# Designing a minibinder for ADP-ribose pyrophosphatase YjhB

The target is the NUDIX-family ADP-ribose pyrophosphatase YjhB from Actinomycetes.

Target sequence: MIRAGVVLLSEHGIAAIERVRDGRTYHVLPGGQVEDGESPAEAARREVHEELGLLVKIRAAVAVVHFGDSTQHYFVADMIGGEFGTGDGPELDSPVDSERGSYRAVWLPVTDLAACDLRPRPIATALQTAPDPWWLLEGWMETPVVLEESG

Starting binder sequence: MLKNYKKIEIKSEEELYNNLVELLGGKKEEAERVLKGVLKRKEKGSWMSLTRAIGEEFDLNFEEALKKLKNGHAVLRFDPETPFEAILYIKI

Folding the sequences together gives this model.
């Protein structure tokens, strides 16, 4: 399975989707499955619009995360339009079925990523522990990393 | 909001230049070079690392480029709509 998502950093922190499932709260970077006929970058841009309500420009691939049989491609993106929190994608259209969970767009301060259980964890840990997340992402734009997620 | 950053609103190229001179320790020729590189790469709504911009202009790695900045790492965020408006974030 191929997934694509974004690392969207702003003065408010990292854009994420808050999920509550089975009494547990965690966060994921915005993203989803790559559909037939689109590139991972196109999927990342589409998913950001669907989940966050934002129009973004994809700047660069920064990470590939392996998690079981899943391969996840992450990109750095810049906001060029839209309004945060106005997403209307399929994953956000299940209020009747939300008894098992809830979904909302949030900004996470970089200091809080581990406490918020942001997934993928290797990216969250790297961002939180770096001397500066901007420096970290600059390095990954020049030399993308391959990371492993363990469950 | 990033906790460890000072925020400066930039409303013109001249204001950006003046802040670059300050960040580079008063070195006007270097600030002019960095400004040209920043303006060439500027895009509405984008962020840009000034540390990277310095590294590109002077062929420096991250640590060397960081040492040129008076106050540490600095980042620009360009306004999504208004030309020549930006927010300068300086790590404190």
């Amino acid at each position: 399975m191929i997934r694509a998502g974004v690392v969207l950093l702003s003065e408010h922190g990292i854009a994420a989707i808050e999920r509550v499932r089975d009494g547990r709260t965690y966060h994921v970077l915005p993203g989803g499955q790559v559909e037939d006929g689109e590139s991972p970058a196109e999927a990342a841009r589409r998913e950001v619009h669907e989940e966050l309500g934002l129009l973004v420009k994809i700047r660069a691939a920064v990470a590939v995360v392996h998690f079981g049989d899943s391969t996840q491609h992450y990109f750095v993106a810049d906001m060029i339009g839209g309004e945060f929190g106005t997403g209307d994608g399929p994953e956000l259209d299940s209020p009747v079925d939300s008894e098992r969970g809830s979904y909302r767009a949030v900004w996470l301060p970089v200091t809080d990523l581990a406490a918020c259980d942001l997934r993928p964890r290797p990216i969250a840990t790297a961002l939180q522990t770096a001397p500066d997340p901007w420096w970290l992402l600059e390095g990954w734009m020049e030399t993308p990393v391959v990371l492993e997620e363990s469950g | 909001m990033l906790k460890n950053y000072k925020k400066i609103e930039i409303k013109s190229e001249e204001e950006l230049y003046n802040n670059l001179v300050e960040l580079l320790g008063g070195k006007k020729e270097e600030a002019e070079r960095v400004l040209k590189g920043v303006l060439k790469r500027k895009e509405k709504g984008s962020w840009m690392s000034l540390t990277r911009a310095i590294g590109e202009e002077f062929d420096l790695n991250f640590e060397e480029a960081l040492k040129k900045l008076k106050n540490g790492h600095a980042v620009l965020r360009f306004d999504p709509e208004t030309p020549f408006e930006a927010i300068l974030y300086i790590k404190i």

All structures and binding effects described here come from computation, not experiment.

## The edge strand and neighbouring helices

The first variant applies p.Gly45Tyr + p.Trp47Ile to the starting binder, which serves as the initial template. Binder Gly45 grazes target Asp78 and Met79, while Trp47 lies against target Trp134 and makes a backbone hydrogen bond to target Arg59. The variant is predicted to bind worse and is discarded. It cannot be placed reliably on the target; losing the aromatic ring or crowding the glycine site could be responsible.

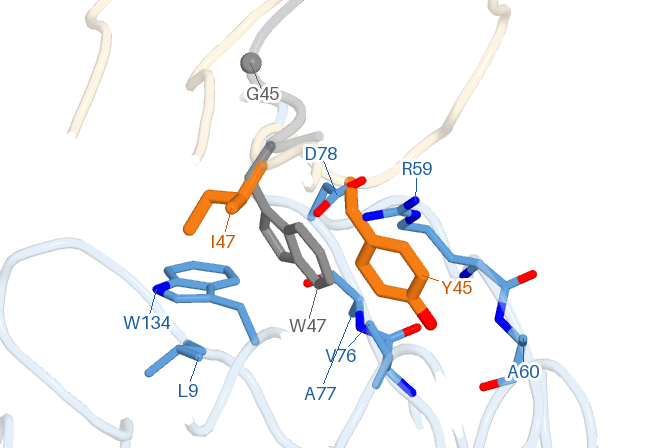
The p.Trp47Ile + p.Gly45Tyr variant is laid onto the template's pose near target Arg59, Asp78 and Trp134, with old side chains gray, new ones orange and target residues blue. The close-ups each come from a single predicted structure, whose polar contacts are dashed; only those that persist from model to model count as bonds in the text.

In p.Arg52Lys + p.Lys91Ile, the binder's helical Arg52 starts out salt-bridged to target Glu138, and Lys91 only brushes target Pro131. The pair is likely detrimental to binding, so the template stays. No dependable complex emerges. Lysine keeps the charge, but may be a poor replacement for arginine's broad, hydrogen-bonding guanidinium group.

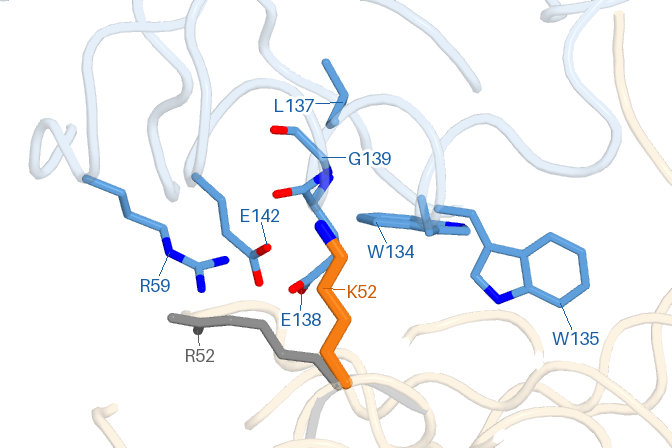
The p.Arg52Lys substitution is laid onto the template's pose near target Trp135, Glu138 and Glu142.

Next, p.Trp47Phe + p.Phe62Gln changes the binder ring resting on target Trp134 and another that skims target Trp135. Modelling indicates a much stronger interface, and this variant becomes the template. Phe47 contacts target Leu9, Ser10 and Trp134, while Gln62 lies against target Pro131 and Trp135. Binder Ser46 gains hydrogen bonding to target Asp78, though binder Glu43 loses a salt bridge to target Lys57. The smaller ring may seat the strand better, but the two substitutions share the credit.

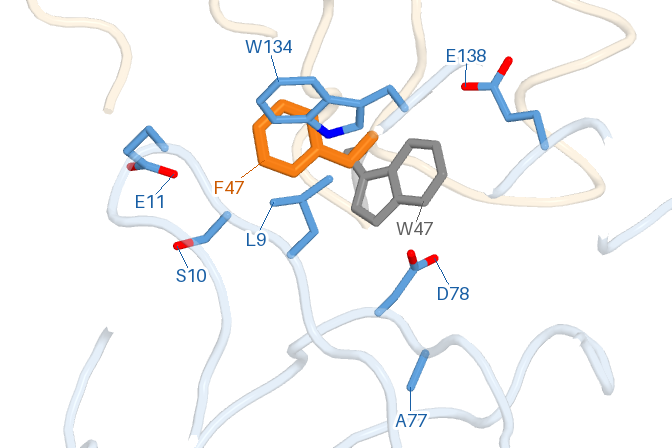
The p.Trp47Phe substitution is shown with target Leu9, Ser10 and Trp134.

The variant p.Gly45Asn + p.Glu56Lys + p.Gln62Tyr alters a marginal glycine, a glutamate close to the like-charged target Glu142, and the glutamine beside target Pro131 and Trp135. It is probably neutral and is not kept. Lys56 pairs with target Glu142, Asn45 reaches target Met141, and Tyr62 adds contact with target Asp132. These gains may be offset as binder Ser46 loses its backbone bond to target Asp78 and binder Ala65 leaves target Trp135.

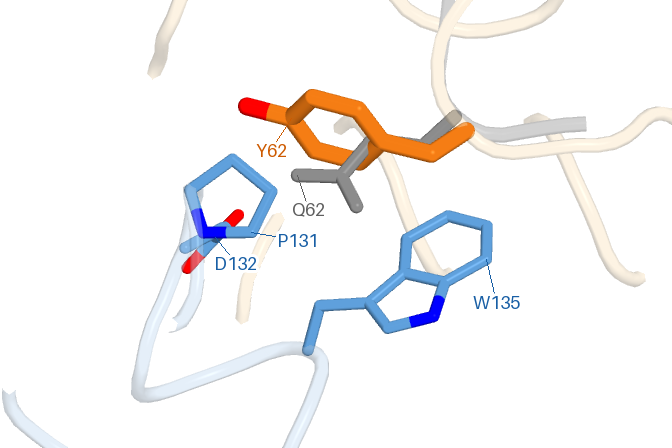
The p.Gln62Tyr substitution is shown with target Pro131, Asp132 and Trp135.

## Around target Asp132, Trp134 and Trp135

In p.Ile10Val + p.His73Pro, binder Ile10 has no stable target contact, whereas the loop residue His73 touches and hydrogen-bonds to target Asp132. Predicted binding is far better, making this the new template. Val10 remains outside the interface, and Pro73 touches Asp132 without the hydrogen bond. Binder Gln62 now bonds to the backbone of target Asp132, and the Phe47 backbone to target Arg59, although some contacts elsewhere lapse. Proline may stiffen the loop usefully, but an effect of Val10 on the fold cannot be excluded.

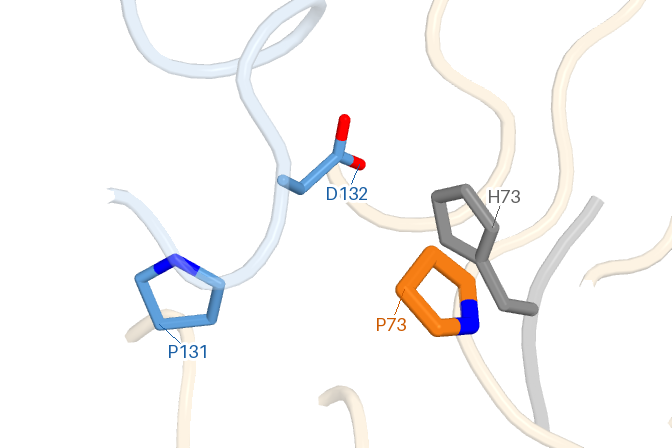
The p.His73Pro substitution is shown with target Pro131 and Asp132.

The pair p.Met48Phe + p.Val75Thr replaces a binder methionine barely reaching target Glu138 and a valine set against target Trp134. It is expected to be highly detrimental and is dropped. Phe48 stays peripheral and Thr75 still meets the tryptophan, but binder Ser46, Arg52 and Gln62 lose polar links to the target. A hydroxyl may suit the indole surface poorly, or the new ring may disturb the strand.

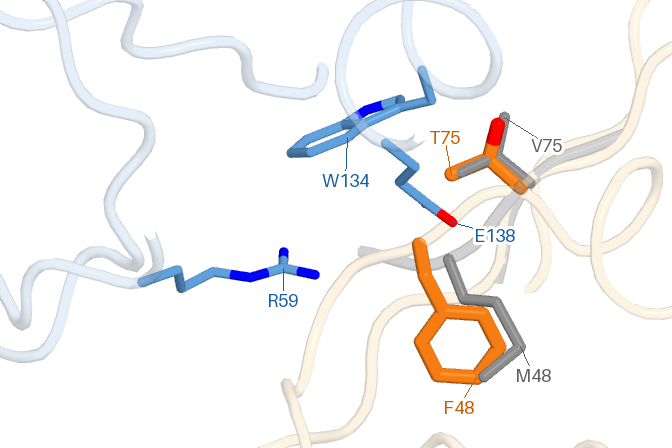
The p.Val75Thr + p.Met48Phe substitutions are shown with target Arg59, Trp134 and Glu138.

With p.Phe47Thr + p.Gln62Met + p.Ala65Ile, the changes fall on the binder ring against target Ser10 and Trp134, the amide bonded to target Asp132, and an alanine against target Trp135. The model predicts a greatly weakened interface, so the template stands. No credible binding arrangement is found. Ring loss, amide loss and added bulk are all plausible causes.

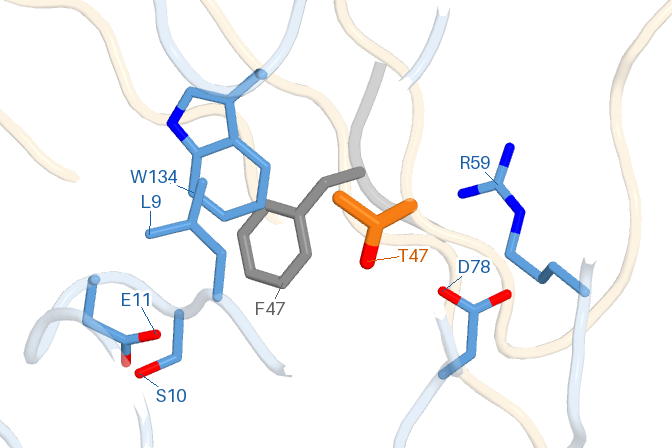
The p.Phe47Thr substitution is shown with target Ser10, Arg59 and Trp134.

In p.Leu2Ile + p.Arg52Met + p.Ala65Leu, binder Leu2 initially touches target Glu11. Arg52 and Ala65 both meet target Trp135, and the arginine also pairs with target Glu138 and Glu142. This is probably a far worse binder and is set aside. Its position on the target is uncertain. Methionine cannot form salt bridges, and leucine may be too large for the alanine's place.

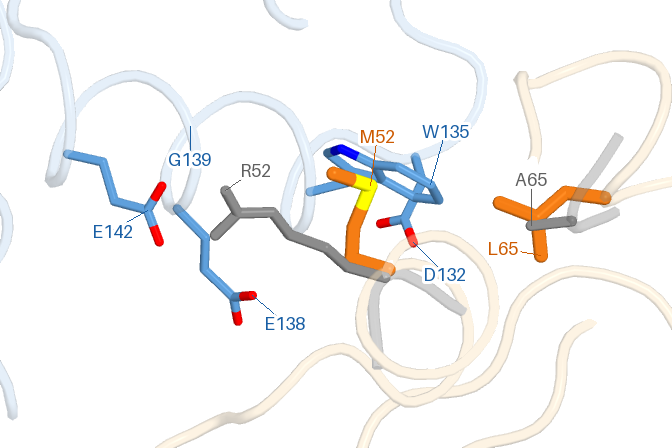
The p.Arg52Met + p.Ala65Leu variant is laid onto the template's pose near target Trp135, Glu138 and Glu142.

## The loops and the central contacts

The substitutions p.Gly72Asn + p.Pro80Arg affect binder loop residues that make no lasting contact with the target. Computed binding is about equivalent, and the template is retained. Asn72 stays clear, while Arg80 touches target Ile80 and hydrogen-bonds to the backbone of target Met79 and Ile80. Binder Pro73 loses contact with target Asp132. Exposed hydrogen bonds may add little because they replace bonds to water.

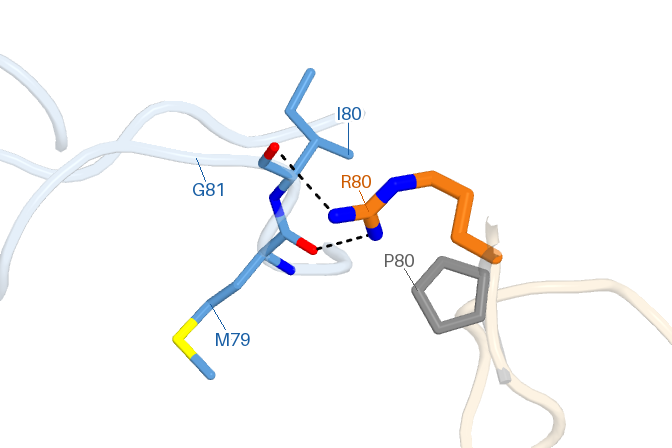
The p.Pro80Arg substitution is shown with target Met79, Ile80 and Gly81.

In p.Phe47Leu + p.Leu60Met, binder Phe47 begins against target Ser10 and Trp134, with Leu60 at the fringe of target Trp135. The combination is likely very harmful to binding and is not carried forward. The variant finds no well-defined placement. Since Leu60 is marginal, the likelier explanation is that position 47 needs a flat aromatic face as well as hydrophobicity.

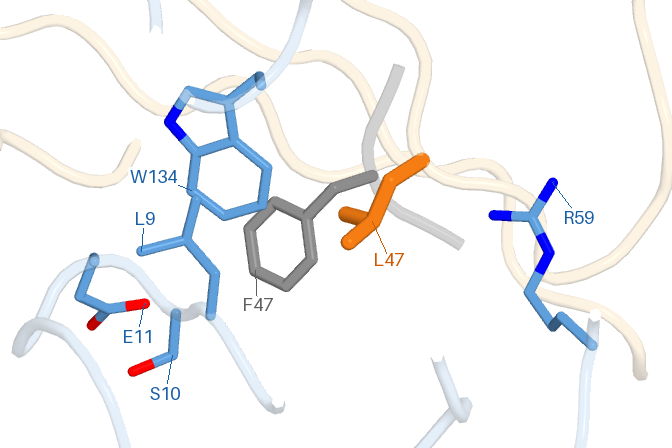
The p.Phe47Leu substitution is shown with target Leu9, Ser10 and Trp134.

The variant p.Gly45Asn + p.Thr51Ile + p.Gln62Phe replaces the glycine near target Asp78 and the binder threonine and glutamine, which each touch target Trp135 and hydrogen-bond to target Asp132. Modelling weakens the interface severely, leaving the template unchanged. The binder shifts: Asn45 meets target Met141, Ile51 only grazes target Asp132, and Phe62 keeps just target Pro131. Binder Ser49 also loses its bond to the aspartate. Asn45 and an aromatic residue at 62 were tolerated in an earlier template, so suspicion falls on Ile51 or on the combined loss of polar partners for Asp132.

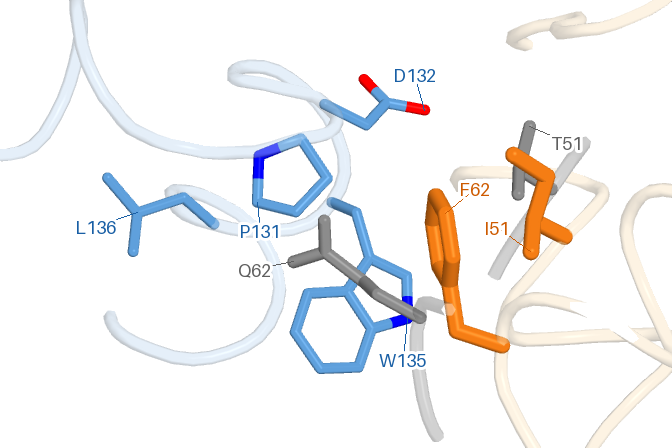
The p.Gln62Phe + p.Thr51Ile substitutions are shown with target Pro131, Asp132 and Trp135.

## Charged contacts and the interface rim

In p.Glu43Arg + p.Phe47Thr, binder Glu43 starts salt-bridged to target Arg59, though near the like-charged target Asp78, and Phe47 covers target Ser10 and Trp134. The result is probably a much poorer binder and is discarded. Arg43 now faces the positive Arg59, Thr47 retains only Trp134, and binder Ser46 loses its bond to Asp78. Repulsion and ring loss plausibly compound each other.

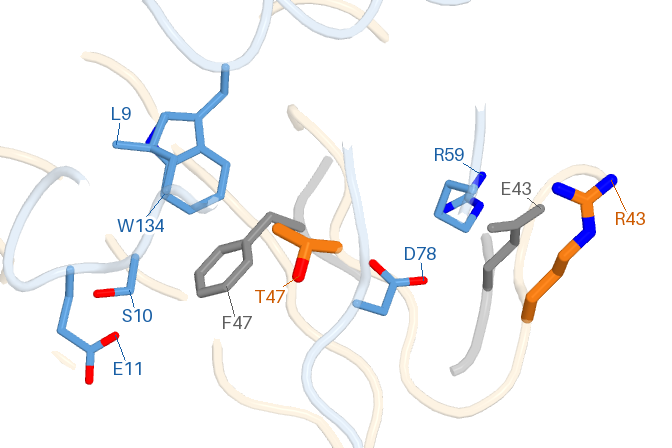
The p.Phe47Thr + p.Glu43Arg substitutions are shown with target Arg59, Asp78 and Trp134.

The pair p.Leu2Lys + p.Pro73Gln changes binder residues touching target Glu11 and Asp132, respectively. Predicted binding is worse, so neither is adopted. Lys2 makes no persistent contact despite its complementary charge, and binder Phe47 leaves target Ser10. Gln73 hydrogen-bonds to Asp132, as the earlier histidine did, suggesting that this bond may matter less than loop shape or the Leu2 contact.

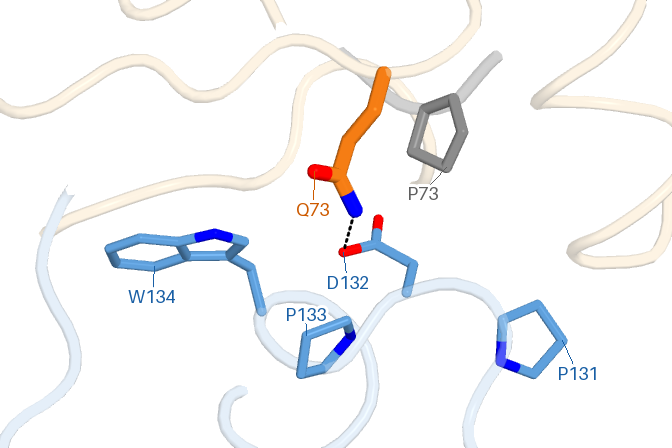
The p.Pro73Gln substitution is shown with target Pro131, Asp132 and Trp134.

Next, p.Ser46Thr + p.Arg52Met + p.Pro73Leu alters the binder's hydrogen-bond partner for target Asp78, its salt-bridge partner for target Glu138 and Glu142, and the proline against target Asp132. The set is expected to impair binding greatly and is rejected. Thr46 and Leu73 preserve their predecessors' contacts. Met52 still touches target Trp135 and Glu138, but the salt bridges vanish. Their loss is a likely cause, even though binder Arg41 now pairs with Glu138.

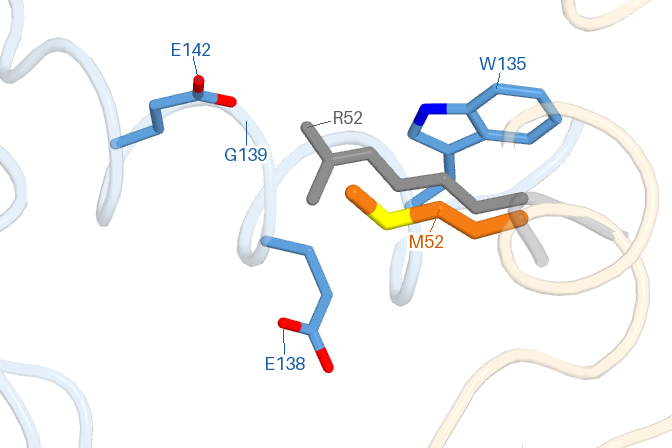
The p.Arg52Met substitution is shown with target Trp135, Glu138 and Glu142.

In p.Glu43Ala + p.Asn61Phe, binder Glu43 is initially paired with target Arg59, and Asn61 brushes target Trp135. The modelled interface is much weaker, and the template holds. Ala43 makes no stable contact, and Phe61 remains marginal. Binder Gln62 loses its bond to target Asp132, and Ala65 leaves Trp135. The missing salt bridge may matter, as may disturbance of the helix following position 61.

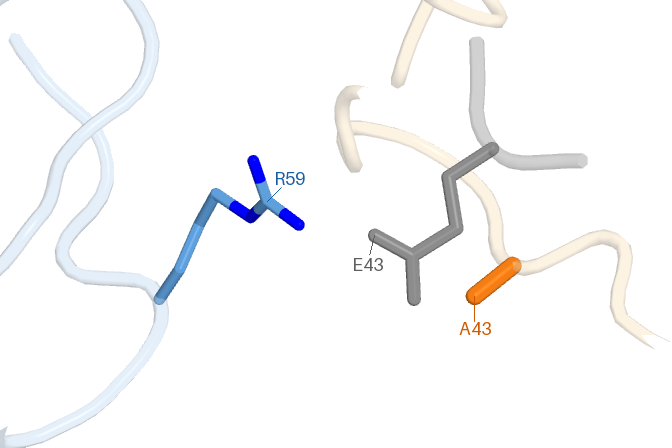
The p.Glu43Ala substitution is shown with target Arg59.

The variant p.Phe58Leu + p.Asn61Thr + p.Pro80Arg changes binder Phe58 and Pro80, neither in steady contact with the target, and Asn61 at the edge of target Trp135. It is probably a better binder and becomes the template. Leu58 stays outside the interface, Thr61 remains marginal, and Arg80 lies against target Ile80. Because Arg80 also appeared in a neutral variant, the contacts do not clearly explain the gain.

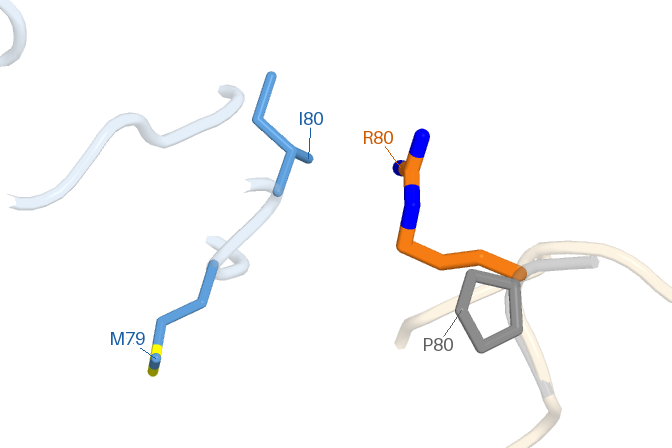
The p.Pro80Arg substitution is shown with target Met79 and Ile80.

## What the target wants from a binder

The best design carries p.Ile10Val + p.Trp47Phe + p.Phe58Leu + p.Asn61Thr + p.Phe62Gln + p.His73Pro + p.Pro80Arg. It is predicted to bind far better than the starting design, with a confidently modelled interface.

Final binder sequence: MLKNYKKIEVKSEEELYNNLVELLGGKKEEAERVLKGVLKRKEKGSFMSLTRAIGEELDLTQEEALKKLKNGPAVLRFDRETPFEAILYIKI

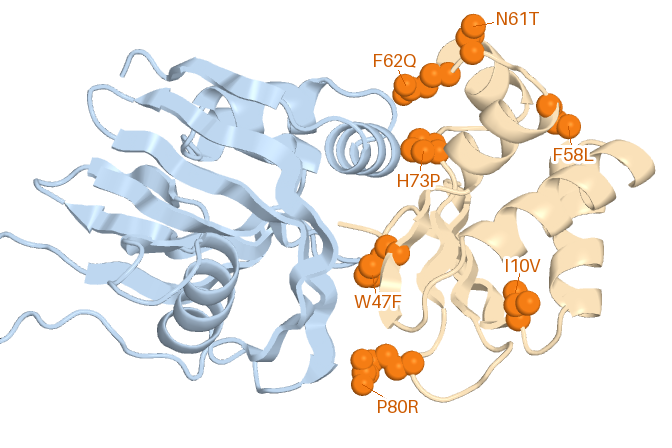
The final complex is shown with the target pale blue, the binder pale orange and side chains that differ from the start as orange spheres.

The predictions favor close coverage of target Trp134 and Trp135, surrounded by matched polar groups. Against Trp134 they favor binder Phe47 and the nonpolar Val75. Against Trp135 they favor a small Ala65, together with Ser49, Thr51 and Gln62, which also hydrogen-bond to target Asp132. Proline is favored in the adjacent binder loop at position 73.

Around this centre, the favored binder offers Arg52 to target Glu138 and Glu142, Glu43 to target Arg59, and the Ser46 hydroxyl to target Asp78. Its N-terminal backbone, Leu2 and Arg77 engage target Glu11.

The predictions argue against nonaromatic residues at binder position 47, replacing Arg52, removing the negative charge at 43, enlarging Ala65 and stripping polar partners from target Asp132. An extra salt bridge or hydrogen bond at the rim does not ensure better predicted binding. Because every variant combines substitutions, each single-position preference remains an inference.